# A helical minibinder against a bacterial plasmid stabilization protein

The starting design is an 88-residue minibinder that lays its first and third helices against a mostly helical face of its target, a bacterial plasmid stabilization system protein. All the complexes here are models, and the binding outcomes are predicted from them, not measured.

Target sequence: MRELKWTDKALSDLARLYESLAPVNRPAAARAVQALTKARTILLTNPRIGDQLFQFEPGEVRRILVGEYEVRYEIQDLIIYVLRLWHTREDR

Starting binder: NKEEKIILIILIILGNILLKIVKELKKKNPNISKEEVKKIAEEGASRIGEIYKELKKALGIEEESEEFKGDVELILQLIVFRVSKVAQ

Predicted starting complex, target first:
């Protein structure tokens, strides 16, 4: 059974994005959460749908776009680790 | 779904209120331990989860998608994470 886990850094990224929205635009904060839940569903269904980032080898790290967000994740056997999150208009 | 989005917005507001309360508690009690703050975060998130169940009943949501359940779980995890960081 495949699992998806959020790393501390990914949670910090999400909290940063959420804090920019939650005090002043709660509907936008809710949409950010909803987009990332959709990302979880997509990745659990098809983990290799994202483009591979070969600079991280031997780790299998990939990226996917869901809505306005880019998700970087790593596949380790049956566990998917969400590594980082960005809004697509952020510099990284 | 409009009703589900309204619930998410309410949970976000409740989380912001809890965070503000705990930040004020930390200001008044600077020596509060990380474990005490973590327990408050977990209990607060648990009580917000109970409110979510009442909101479902109030808005007539009888069947919910797995994605909506995931949204609620993620917001609750964010609440614990955000409040726990007050002690760090």
């Amino acid at each position: 059974m495949r699992e998806l886990k959020w790393t501390d850094k990914a949670l910090s990224d999400l909290a940063r994005l959420y804090e920019s929205l939650a005090p002043v635009n709660r509907p936008a904060a809710a949409r950010a959460v909803q987009a990332l839940t959709k990302a979880r569903t997509i990745l659990l269904t098809n983990p290799r749908i994202g483009d591979q980032l070969f600079q991280f080898e031997p780790g299998e790290v990939r990226r996917i776009l869901v809505g306005e967000y880019e998700v970087r994740y790593e596949i380790q056997d049956l566990i998917i680790y969400v590594l980082r999150l960005w809004h697509t208009r952020e510099d990284r | 779904n409009k009703e589900e989005k309204i619930i998410l917005i309410i949970l976000i507001i409740l989380g912001n209120i809890l965070l503000k309360i705990v930040k004020e508690l930390k200001k008044k009690n600077p020596n509060i331990s990380k474990e005490e703050v973590k327990k408050i975060a977990e209990e607060g998130a648990s009580r917000i989860g109970e409110i979510y169940k009442e909101l479902k009943k109030a808005l007539g949501i009888e069947e919910e998608s797995e994605e909506f359940k995931g949204d609620v779980e993620l917001i609750l995890q964010l609440i614990v994470f955000r409040v726990s960081k007050v002690a760090q």

On binder helix 1, Ile12 nestles among the target's Tyr18, Ala22, Ala29 and Ala30, flanked by binder residues Leu8, Ile9 and Ile13. From helix 3, Leu74, Ile75 and Leu78 cover a hydrophobic patch that includes target Trp6, Leu14, Tyr18 and Val33. Binder Asn16, Asp71 and Arg82 add polar links. Each candidate is made from the parent sequence, meaning the best design so far, and judged against it. Mutations are always in the binder.

## The hydrophobic center and its rim

The first candidate changes isoleucine 9 to aspartate, aspartate 71 to leucine and isoleucine 75 to methionine. Predicted affinity is lower. Ile9 rested on target Arg26 and Pro27, whereas the aspartate only grazes Arg26. Leu71 keeps the same target neighbors but cannot hydrogen-bond to Thr37, and Met75 still meets target Val33. The lost packing and hydrogen bond are both plausible costs.

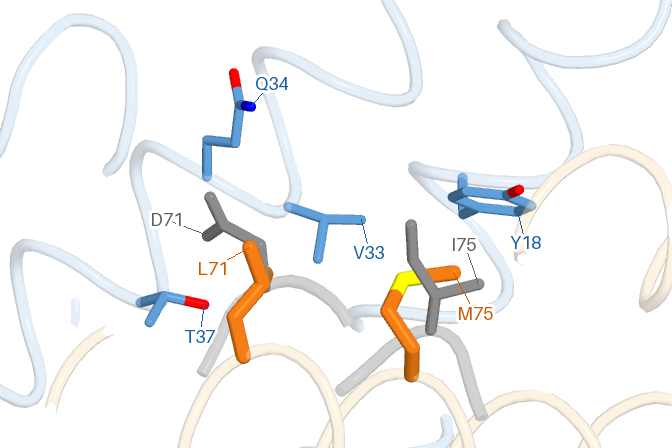
Aspartate 71 to leucine and isoleucine 75 to methionine, with old side chains gray, new ones orange, and target Tyr18, Val33, Gln34 and Thr37 blue. Only one of the repeated predictions is pictured each time, with dashes for its possible hydrogen bonds; the discussion ignores those that don't recur across predictions.

Mutating isoleucine 12 to valine and leucine 74 to isoleucine is predicted to destabilize the complex severely. The model cannot place this binder reliably, so only the old contacts offer clues. Valine would reach less far into the alanine-lined site of Ile12, while isoleucine shifts the branch of a side chain that fitted against target Trp6, Leu14 and Val33. Shape seems to matter in at least one of these places.

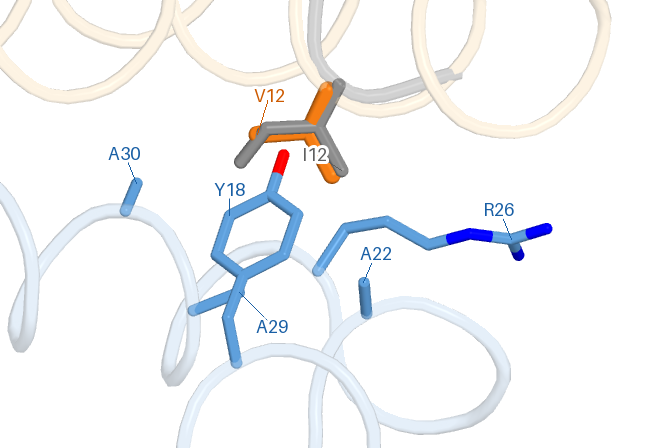
Isoleucine 12 to valine, laid onto the parent's pose, among target Tyr18, Ala22, Ala29 and Ala30.

With isoleucine 9 to glutamine, isoleucine 13 to aspartate and asparagine 16 to tyrosine, the predicted effect is strongly negative. No dependable binding mode emerges. Both isoleucines lay against target Arg26, and Asn16 hydrogen-bonded to the backbone of target Ala22. Arginine has a nonpolar stem, which may suit hydrophobic neighbors better than these polar replacements.

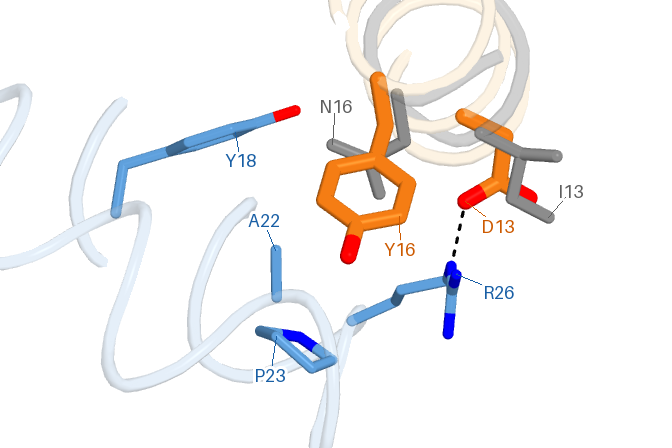
Asparagine 16 to tyrosine and isoleucine 13 to aspartate, near target Tyr18, Ala22, Pro23 and Arg26.

A candidate pairing aspartate 71 to threonine with leucine 74 to aspartate underperforms badly in silico. Its placement is uncertain. Threonine could still hydrogen-bond to target Thr37, but Asp74 would bring a carboxylate into the hydrophobic patch. Burying an unpaired charge is expensive, so that is the likelier culprit.

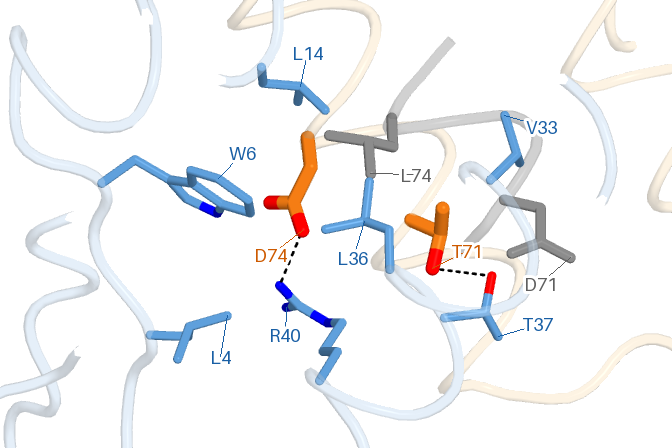
Leucine 74 to aspartate and aspartate 71 to threonine, facing target Trp6, Leu14, Val33 and Thr37.

Changing isoleucine 13 to tryptophan, glycine 70 to glutamine and aspartate 71 to histidine is predicted to be very harmful. All three add bulk, at position 13 beside target Arg26 and at the other two beside target Thr37. Crowding or loss of the Asp71 hydrogen bond could be responsible, but the modeled complex is too uncertain to say.

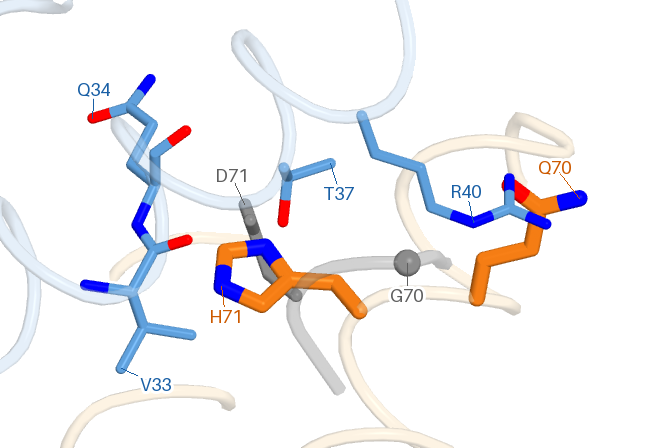
Aspartate 71 to histidine and glycine 70 to glutamine, by target Val33, Gln34, Thr37 and Arg40.

For isoleucine 75 to glutamate with leucine 78 to isoleucine, predicted affinity is far lower. The binder finds no convincing position. In the parent's arrangement, glutamate would put a charge against target Val33, and a β-branched residue at 78 might fit poorly where leucine spanned target Leu14, Ala15 and Tyr18.

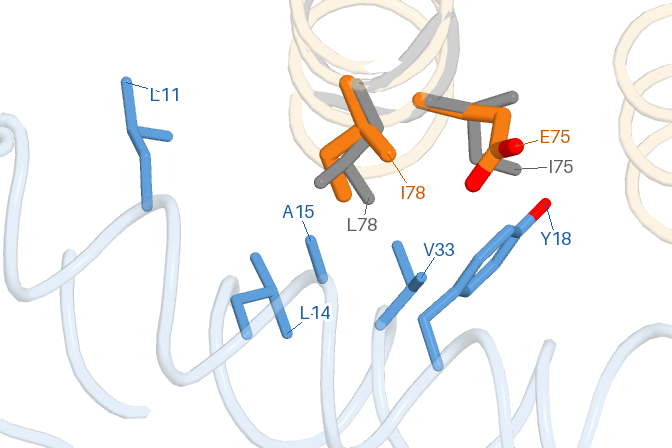
Leucine 78 to isoleucine and isoleucine 75 to glutamate, overlaid on the parent's pose, with target Leu14, Ala15, Tyr18 and Val33.

Together, isoleucine 12 to tyrosine, glutamate 67 to histidine and arginine 82 to serine are predicted to destabilize the complex greatly. The new contacts cannot be trusted. Tyrosine may be too large for the Ile12 site, and serine would give up Arg82's packing on target Tyr18 and salt bridge to target Glu19. Glu67 only skimmed the target.

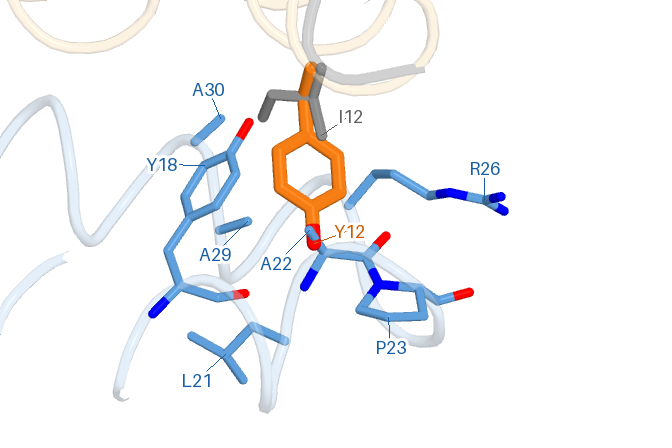
Isoleucine 12 to tyrosine, superposed on the parent's pose, amid target Tyr18, Ala22, Ala29 and Ala30.

The next candidate carries isoleucine 9 to lysine and phenylalanine 81 to arginine, and its predicted affinity is much lower. It has no well-defined docking. Lysine would set a positive charge beside target Arg26, a possible repulsion, while arginine replaces a ring that lay across target Leu11, Ser12 and Ala15.

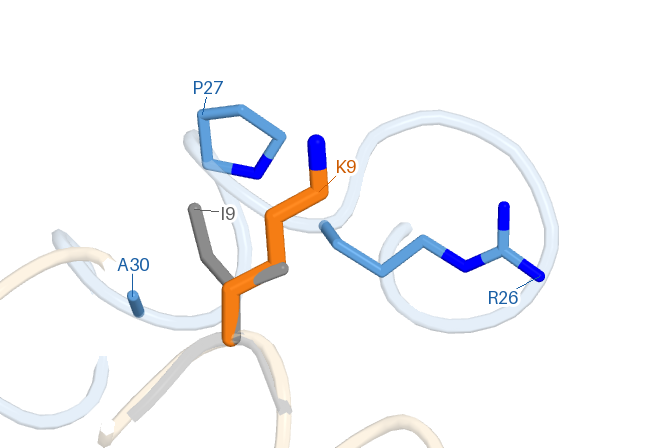
Isoleucine 9 to lysine, placed in the parent's pose beside target Arg26, Pro27 and Ala30.

Combining glutamine 77 to tyrosine with leucine 78 to isoleucine has a large negative predicted effect. Again the binding mode is unresolved. Gln77 only brushed target Trp6, whereas Leu78 is central. Two poor candidates now share Ile78, which suggests a preference for leucine, though neither isolates it.

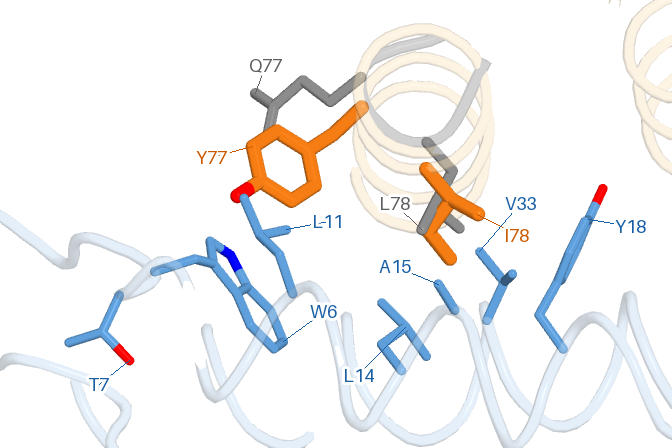
Leucine 78 to isoleucine and glutamine 77 to tyrosine, laid onto the parent's pose, with target Trp6, Leu11, Leu14 and Tyr18.

Mutating isoleucine 12 to phenylalanine, leucine 74 to methionine and arginine 82 to tyrosine is predicted to be highly harmful. The model settles on no reliable arrangement. Positions 12 and 74 stay hydrophobic but change shape, and tyrosine cannot form the salt bridge to target Glu19. Any of these could contribute, and the starting design remains the parent sequence.

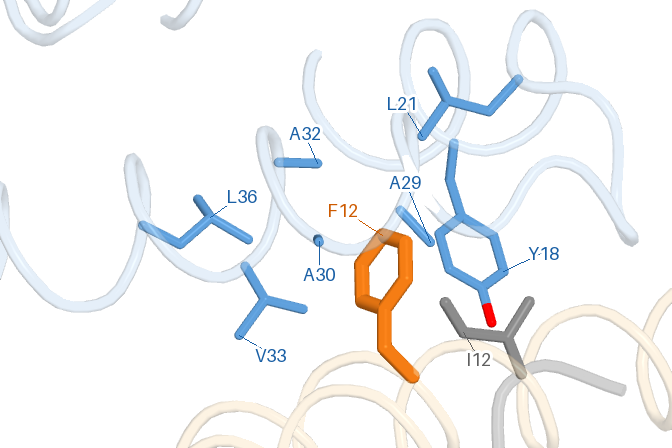
Isoleucine 12 to phenylalanine, with target Tyr18, Leu21, Ala29, Ala30 and Val33.

## Helix 3 beside target Thr37

Changing glycine 70 to asparagine and aspartate 71 to threonine is predicted to stabilize the complex. Asn70 rests on target Thr37, which glycine hardly reached. Thr71 keeps the hydrogen bond to Thr37 and the packing on target Val33 and Gln34, and binder Glu67 now leans on target Lys38. A neutral hydroxyl and a methyl group may suit this partly nonpolar spot better than a carboxylate, though either mutation could supply the gain. The result also points to Asp74 as the trouble in the earlier Thr71 candidate. Both mutations enter the parent sequence.

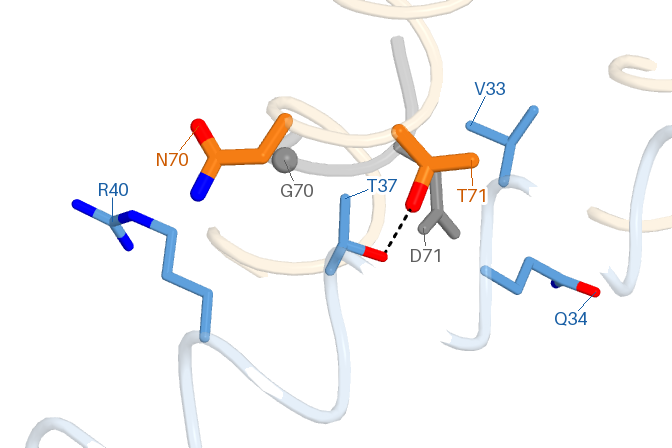
Aspartate 71 to threonine and glycine 70 to asparagine, against target Val33, Gln34, Thr37 and Arg40.

## The far end of helix 3 and the edges of helix 1

A candidate with isoleucine 75 to leucine, phenylalanine 81 to histidine and alanine 87 to glycine outperforms the parent sequence in silico. Leu75 keeps target Val33 and also reaches Tyr18. Phe81 touched only target Ala15 in this parent, whereas His81 lies against target Asp8, Leu11 and Ser12 and hydrogen-bonds to the serine. Position 87 makes no lasting contact either way. Broader coverage by helix 3 may outweigh the loss of binder Ile12's and Asn16's contacts with target Ala22. All three mutations are carried forward.

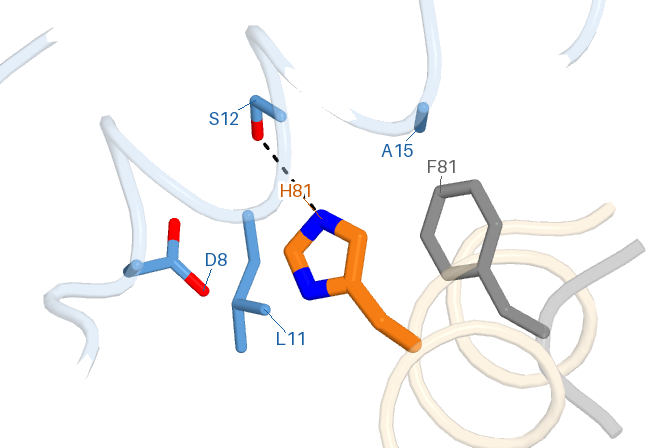
Phenylalanine 81 to histidine, alongside target Asp8, Leu11, Ser12 and Ala15.

After glutamate 3 to isoleucine, lysine 20 to glutamate and glutamine 77 to glutamate, predicted affinity is far lower. The contacts do not explain this: positions 3 and 20 have no consistent target partner before or after, and Glu77 sits on target Leu11 just as glutamine did.

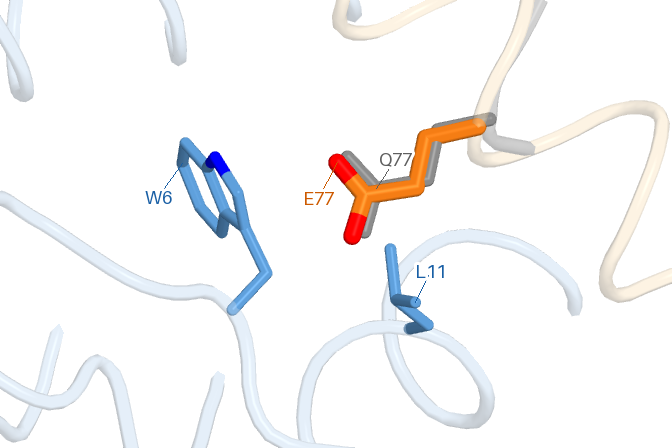
Glutamine 77 to glutamate, near target Trp6 and Leu11.

The pair leucine 8 to asparagine and lysine 85 to leucine is predicted to be very harmful. Leu8 covered target Ala30 and Gln34, but asparagine scarcely reaches Gln34. Lys85 formed a salt bridge with target Asp8, and leucine finds no steady partner. Binder residues 9, 71 and 75 lose some packing too, so weakening both edges may loosen the whole interface.

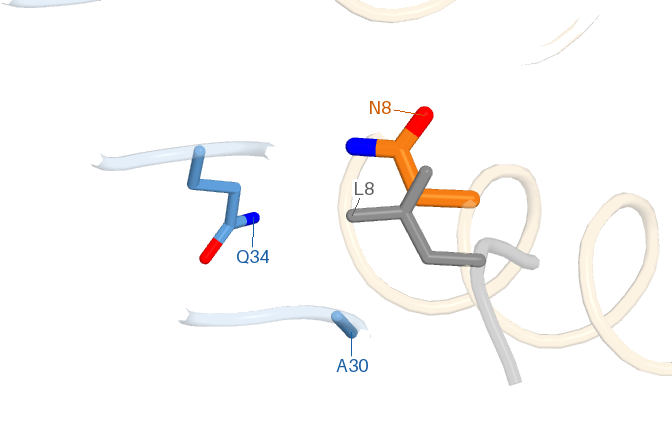
Leucine 8 to asparagine, opposite target Ala30 and Gln34.

With alanine 58 to lysine and histidine 81 to arginine, the predicted effect is positive. Position 58, on helix 2, makes no regular target contact. Arg81 trades histidine's contacts, including the hydrogen bond to target Ser12, for packing on target Ala15. Meanwhile binder Ile12 and Asn16 regain their hold on target Ala22, which may account for the gain, although some helix 3 packing is lost. Arg81 also appeared in the poor Lys9 candidate, so suspicion there shifts toward the lysine, allowing for the different background. Lys58 and Arg81 join the parent sequence.

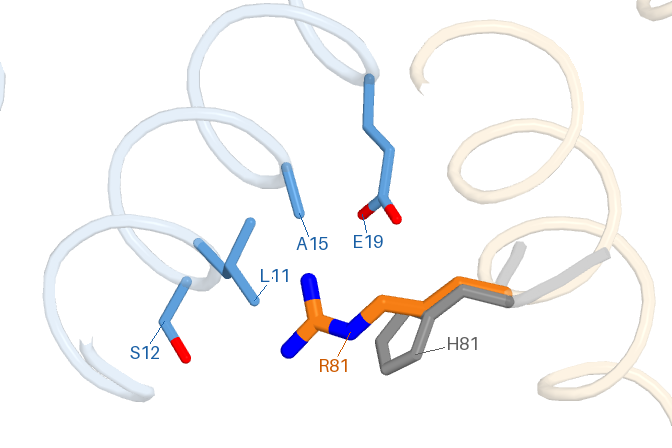
Histidine 81 to arginine, with the old binder laid onto the new pose, by target Leu11, Ser12, Ala15 and Glu19.

A candidate bearing asparagine 16 to leucine and arginine 82 to alanine underperforms in silico. Leu16 gives up the hydrogen bond to target Ala22 but gains packing on target Tyr18, Ala22 and Pro23, plus a backbone hydrogen bond to Tyr18. Ala82 still touches target Glu19, though without a complementary charge. Farther away, binder Glu67 loses target Thr37, Lys38 and Thr41. The extra local packing apparently fails to repay these losses, and neither mutation is kept.

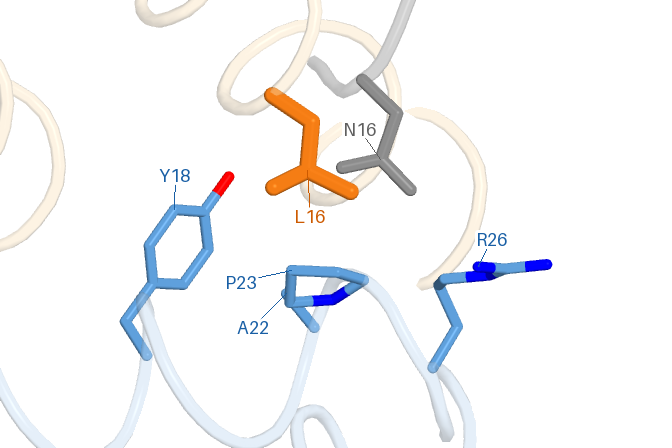
Asparagine 16 to leucine, next to target Tyr18, Ala22, Pro23 and Arg26.

## The interface as a whole

The best design carries Lys58, Asn70, Thr71, Leu75, Arg81 and Gly87. Its predicted affinity is far higher than the starting design's, and its interface is modeled with confidence.

Final binder: NKEEKIILIILIILGNILLKIVKELKKKNPNISKEEVKKIAEEGASRIGEIYKELKKKLGIEEESEEFKNTVELLLQLIVRRVSKVGQ

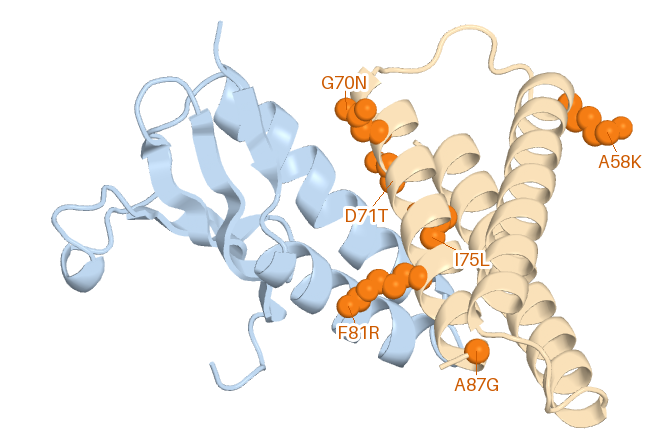
The whole final complex, with the target pale blue, the binder pale orange and side chains that differ from the start as orange spheres.

The predictions favor a closely fitted aliphatic center: binder Ile12 among target Tyr18, Ala22, Ala29 and Ala30, and leucines at binder positions 74, 75 and 78 over target Trp6, Leu14, Tyr18 and Val33. Binder Leu8, Ile9 and Ile13 extend that surface over target Arg26, Pro27, Ala30 and Gln34.

Around the center they favor matched polar groups. Binder Asn16, Thr71 and Glu67 hydrogen-bond to the target's Ala22 backbone, Thr37 and Thr41 respectively. The end of helix 3 is basic, with Arg81 on target Ala15, Arg82 against target Glu19 and Lys85 salt-bridged to that glutamate.

They disfavor acidic residues at binder positions 74 and 75, polar or charged ones at 8 and 9, and even modest reshaping at 12, 74 and 78. Since every candidate combines mutations, these single-position preferences remain inferences.